# A nanobody against a Pseudomonas DUF3630 protein

The target is a DUF3630 domain-containing protein from Pseudomonas.

Target sequence: MKQLEFEKVGDINSFFPYLCVYFKGESEPFMDVGISEKGVIEFTFYPSKKNVVLSISQWEELSARAQVFLMAELRNKEFE

Starting nanobody, numbered sequentially along the chain: QVQLQESGGGLVQAGGSLRLSCAASGSDGIIFLMGWYRQAPGKEREFVAGIYLSGRALYADSVKGRFTISRDNAKNTVYLQMNSLKPEDTAVYYCAVNVLVFRLGPSLVVKMYDYWGQGTQVTVSS

Co-folded model of the target and the binder:
Amino acid sequence: MKQLEFEKVGDINSFFPYLCVYFKGESEPFMDVGISEKGVIEFTFYPSKKNVVLSISQWEELSARAQVFLMAELRNKEFE
Amino acid sequence: QVQLQESGGGLVQAGGSLRLSCAASGSDGIIFLMGWYRQAPGKEREFVAGIYLSGRALYADSVKGRFTISRDNAKNTVYLQMNSLKPEDTAVYYCAVNVLVFRLGPSLVVKMYDYWGQGTQVTVSS
């Protein structure tokens, strides 16, 4: 089971940045965590010819990290 | 739209016990995380306990060892057993759930929504 790595990426055309998610050792993300205009967390899994398999613990890690990301970004908007 | 029904609150003496229940209905998705928050008068809402669909539980430090969370996935119901209650546990307790909704397309998009109950009062007298 490969470890997940996270990278926040700015998007000048979006209200929020997004959080790219990688399997450790891979150069391309397989998904990202975004925030909709209404403040809804969205997990976008990129099209791939290979199956992406996540364990239950990786899903729990994703959901927890996504909530941290949302709260941090909402706080950032409060101070802008 | 998910609807949450809390029950089990009330008045109890310090050192006593209460069991909260929250039943979820009307979900169009997977109820991934269920739990409770609480809010005392004049304070911000704070996390108490949560439980994932897997059964993995999380607790705030202030309730560890005294409160036990569990869930019945067949009934979409979460329970909070509150033992050794203290006056500082007095608050309105809110049930909350995270629901995952899957949208298929060129990319799979999973949306995560939060739903909240109306709250149930827990009062611990000294």

All structures and binding outcomes described here are computed predictions, not measurements.

## The CDR2 and CDR3 loops

The first step pairs the nanobody mutations Y52P in CDR2 and S107H in CDR3, and is predicted to destabilize the complex severely. In the parent, the best design so far, Tyr52 rests against target Glu60, while Ser107 only grazes target residues Thr44 to Pro47. The double mutant cannot be placed reliably on the target, and neither mutation can be blamed alone. The parent is kept.

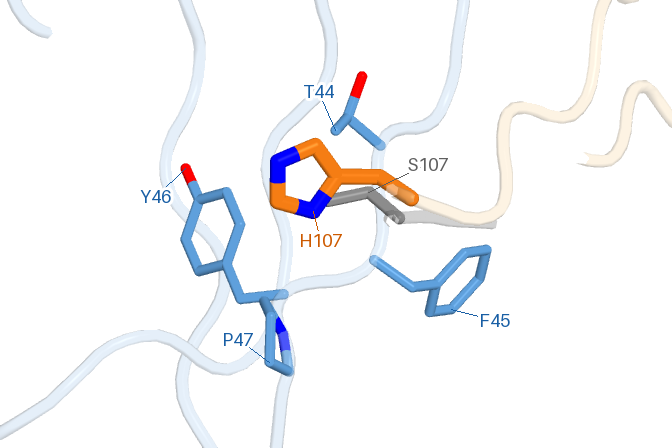
S107H beside target Thr44, Phe45, Tyr46 and Pro47, with the old side chain in gray, the new one in orange and target residues in blue. Dashes in these pictures mark polar contacts in a single prediction; the text follows the consensus of the predictions, so the two can differ.

Y113M, in CDR3, is predicted to be strongly deleterious. Tyr113 lies against Val40 on a target strand, and with methionine there is no dependable binding mode. A flexible thioether may be a poor substitute for the broad, rigid ring, and tyrosine stays.

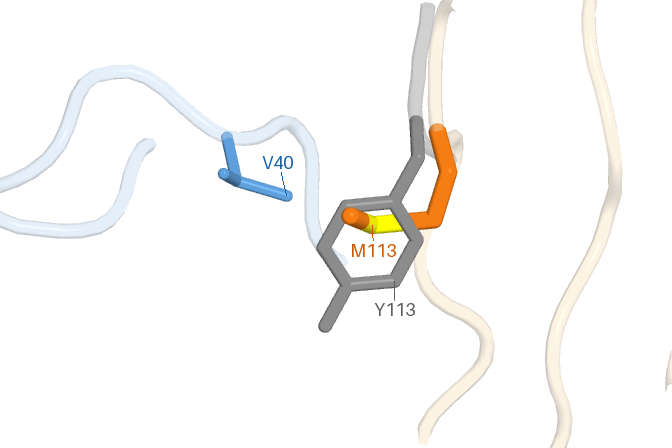
Y113M beside target Val40.

The CDR2 mutation R56T is predicted to be neutral. Arg56 leans on Glu60 of the target helix and forms a salt bridge with it, whereas Thr56 offers that residue a hydrogen bond. One polar contact apparently compensates for the other, so a positive charge seems dispensable here. The mutation is not adopted.

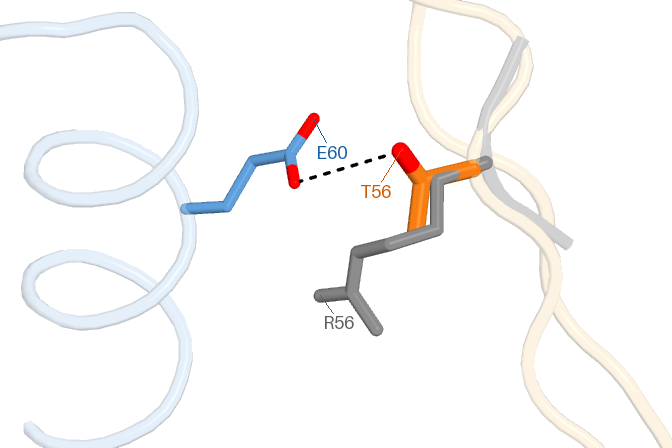
R56T beside target Glu60.

## The target strand and its neighboring helix

With M112V, the CDR3 side chain shortens and branches, which is predicted to destabilize the complex greatly. Met112 makes a main-chain hydrogen bond with target Ile41 and nestles against target Ile41, Phe43 and Gln67, spanning strand and helix. The valine variant yields no trustworthy pose, plausibly because it lacks that reach, and is discarded.

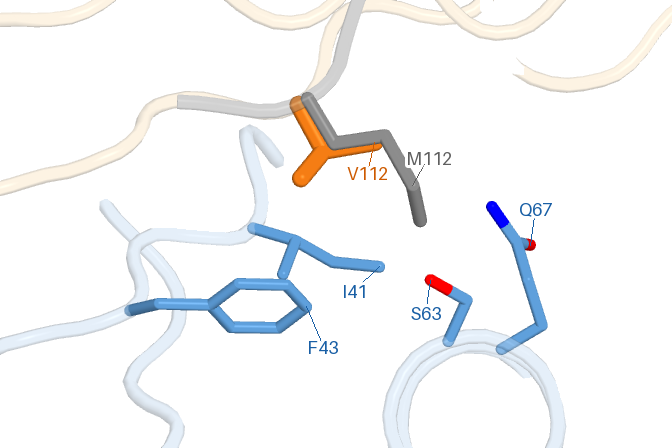
M112V among target Ile41, Phe43, Ser63 and Gln67.

V110I, two residues earlier, is predicted to be deleterious. Both residues pair with the backbone of target Phe43 and contact target Phe43, Phe45 and Trp59, so the contacts do not explain the loss. The extra methylene may fit awkwardly among these rings. Valine is retained.

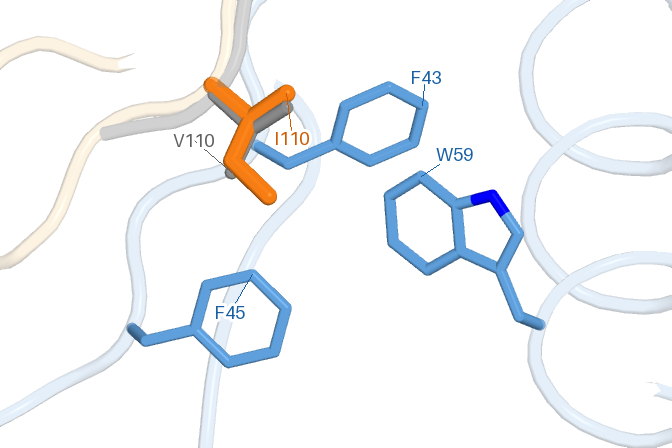
V110I among target Phe43, Phe45 and Trp59.

In CDR1, F32S is predicted to be highly deleterious. Phe32 covers Trp59, Glu60 and Ser63 on the target helix, while Ser32 keeps no consistent contact with the target. Serine is probably too short to reach the helix, and the parent stands.

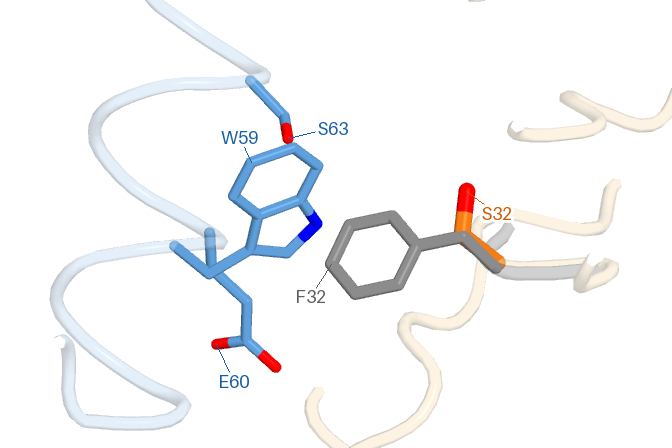
F32S facing target Trp59, Glu60 and Ser63.

## The flanks of the paired CDR3 segment

The next step, D114N, is predicted to leave stability about the same. Asp114 merely brushes target Gln67, whereas Asn114 hydrogen-bonds to it, and binder Lys111 gains contact with target Val40. The new bond may do little more than replace one with water. The mutation is not carried forward.

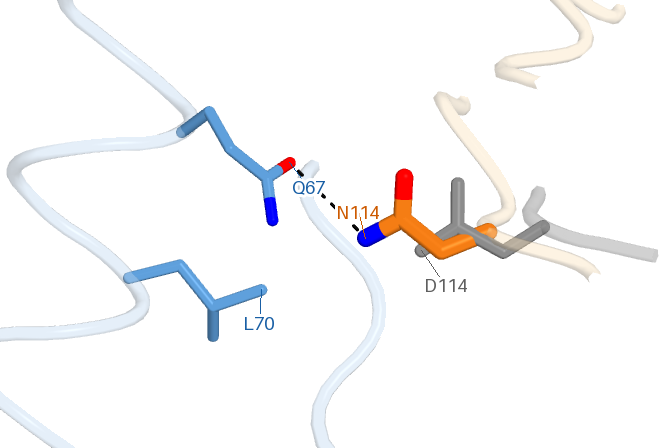
D114N near target Gln67 and Leu70.

Y113I is predicted to destabilize the complex. Where tyrosine sits against target Val40, isoleucine hardly reaches it. Together with the methionine result, this suggests that hydrophobicity alone is insufficient and that the ring's shape matters. Tyr113 again remains.

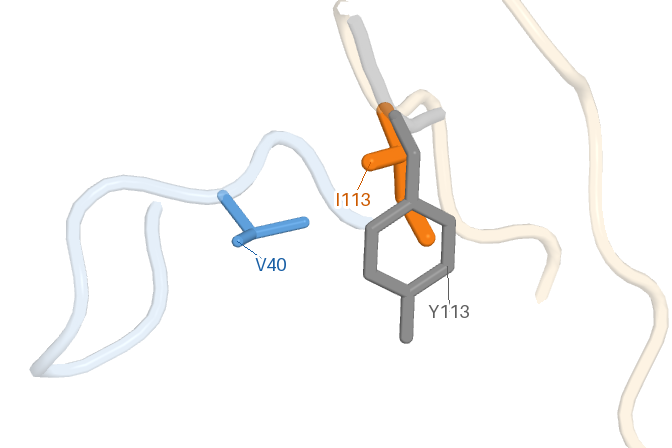
Y113I beside target Val40.

At the other end of the segment, S107V is predicted to be neutral. Valine turns serine's glancing approach into packing against Pro47 in a target loop, but binder Val109 loses its contact with target Thr44. Gain and loss may cancel, and the starting design is still the parent.

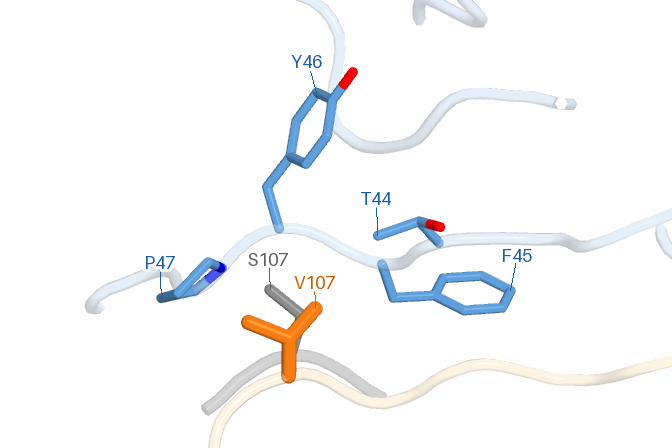
S107V beside target Thr44, Phe45, Tyr46 and Pro47.

## The helix face and the end of the strand

F32Q, back in CDR1, is predicted to stabilize the complex. The ring's packing against target Trp59, Glu60 and Ser63 gives way to hydrogen bonds with Trp59 and Ser63. Two contacts lapse elsewhere: binder Val109 with target Thr44, and binder Val110 with target Phe45. Glutamine, unlike serine, seems long enough to bring a polar group to the helix. This variant becomes the parent.

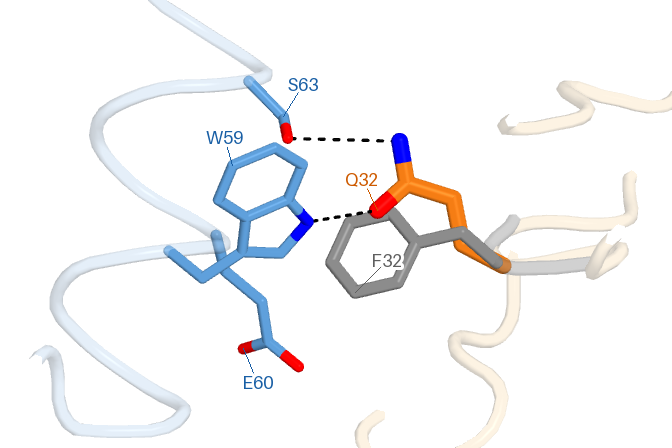
F32Q facing target Trp59, Glu60 and Ser63.

On that background, S107P is predicted to be beneficial. Serine only skims the end of the target strand, while proline settles against target Thr44. Since valine also added a contact here without benefit, the gain may reflect this particular partner, or proline's restraint of the backbone just before the paired segment. Pro107 joins Gln32 in the parent.

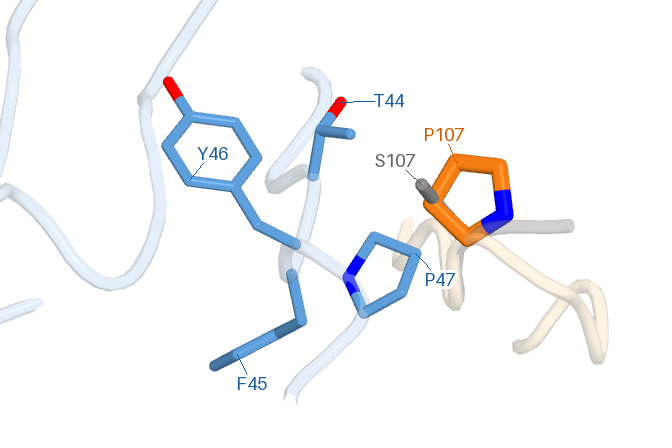
S107P beside target Thr44, Phe45, Tyr46 and Pro47.

## Side chains along the strand pair

V110G is predicted to destabilize the complex. Glycine preserves the main-chain hydrogen bond to target Phe43 but gives up valine's packing against target Phe43 and Trp59. Binder Leu100 and Phe102 pick up contacts with those two rings, respectively, evidently without making up the loss. With isoleucine also disfavored, the site appears tuned to the size of valine, which is kept.

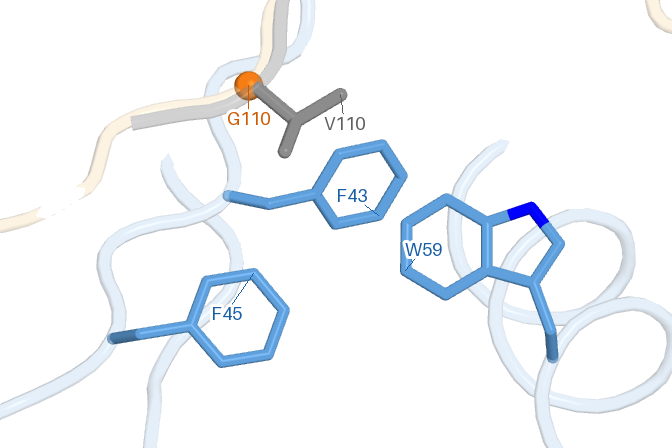
V110G among target Phe43, Phe45 and Trp59.

The mutation Y113K is predicted to be deleterious. Lysine still lies against target Val40, and binder Val109 gains contact with target Glu42, so the contacts offer no clear explanation. All three replacements at this position lack the phenolic ring, which suggests that it contributes more than simple contact with Val40. The parent is unchanged.

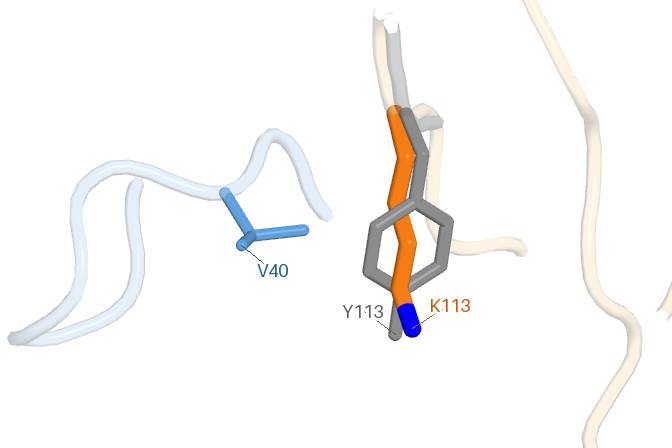
Y113K beside target Val40.

N98Q and K111R, made together in CDR3, are predicted to stabilize the complex. Residue 98 stays at the fringe of target Gln67 as either amide. Lys111 in this parent contacts target Glu42 without the salt bridge seen in the starting design; Arg111 forms that bridge and lies across both Val40 and Glu42. Binder Val110 meanwhile loses contact with target Trp59. Arginine's long, flat-ended side chain plausibly suits an acid beside a hydrophobic residue, but no variant separates the two mutations. Both are carried forward.

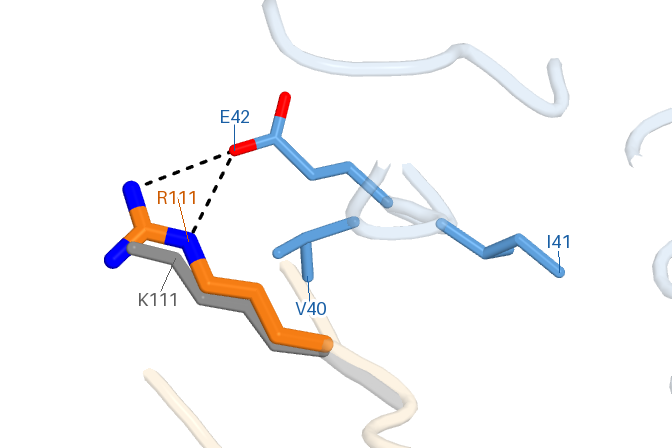
K111R beside target Val40, Ile41 and Glu42.

Combining P107K with V109E is predicted to be strongly deleterious. Lys107 maintains proline's contact with target Thr44. Glu109, like valine, only grazes target Phe43 and Thr44, and it no longer brushes Glu42. Such small changes do not account for so large a loss. Added backbone freedom or repulsion from target Glu42 could contribute, but the effects cannot be separated, and neither mutation is kept.

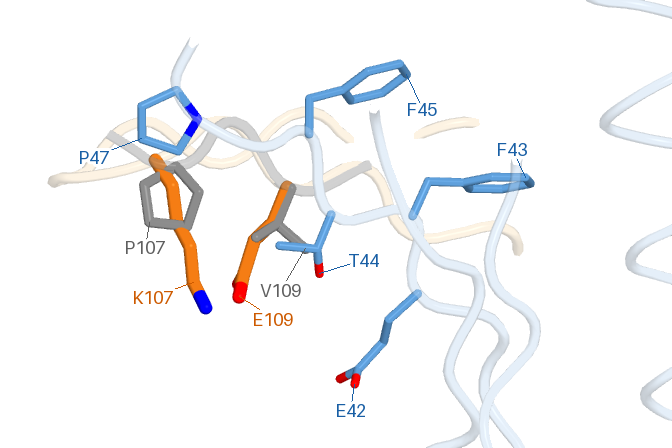
P107K and V109E along target Glu42, Phe43, Thr44, Phe45 and Pro47.

## CDR1 against the helix

Q32M is predicted to destabilize the complex. In this parent, Gln32 hydrogen-bonds to target Trp59, whereas methionine makes only marginal contact with Trp59, Glu60 and Ser63. Binder Phe102 and Val110 gain contact with target Trp59, and binder Met112 with target Ser63, apparently without compensating. Because methionine and glutamine are similar in length, the amide is the likely source of glutamine's advantage. Gln32 stays.

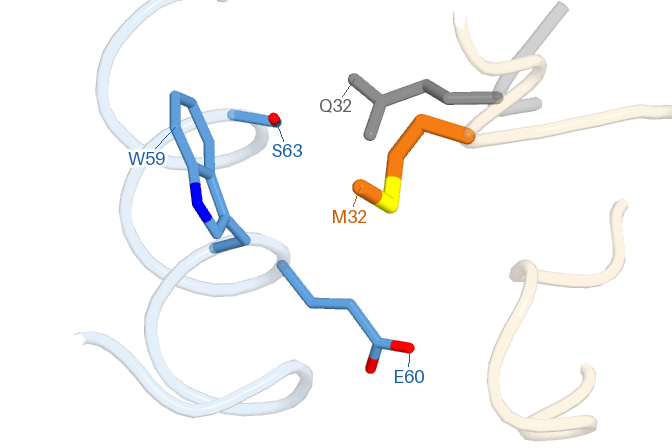
Q32M facing target Trp59, Glu60 and Ser63.

## The interface as a whole

The best design carries F32Q, N98Q, S107P and K111R. It is predicted to form a much more stable complex than the starting nanobody, and its interface is modelled with confidence.

Final sequence: QVQLQESGGGLVQAGGSLRLSCAASGSDGIIQLMGWYRQAPGKEREFVAGIYLSGRALYADSVKGRFTISRDNAKNTVYLQMNSLKPEDTAVYYCAVQVLVFRLGPPLVVRMYDYWGQGTQVTVSS

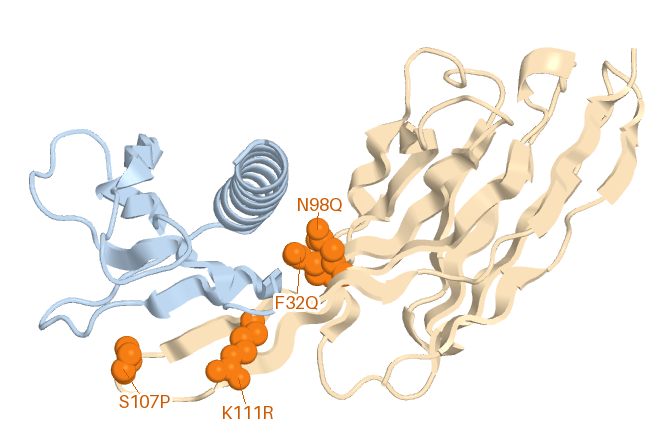
The whole final complex, with the target in pale blue, the binder in pale orange and side chains that differ from the start as orange spheres.

The predictions favor a binder that pairs with the target strand, using the backbones of Leu108, Val110 and Met112 to meet target Phe45, Phe43 and Ile41. Along this segment they prefer valine's size at 110, methionine's reach at 112 and tyrosine's ring at 113, against target Val40. Proline is favored at 107, beside target Thr44. So is arginine at 111, over target Val40 and Glu42, although it is tested only together with Gln98.

At the target helix, the predictions favor a long polar side chain at binder position 32 that can hydrogen-bond to Trp59, a ring also contacted by binder Leu100. Binder Tyr52, Ser54 and Arg56 surround target Glu60, and a hydrogen bond from position 56 serves about as well as a salt bridge.

They disfavor serine or methionine in place of glutamine at 32, glycine or isoleucine at 110, valine at 112, and methionine, isoleucine or lysine at 113. They also argue against the pairs Y52P with S107H and P107K with V109E, whose individual contributions remain unknown.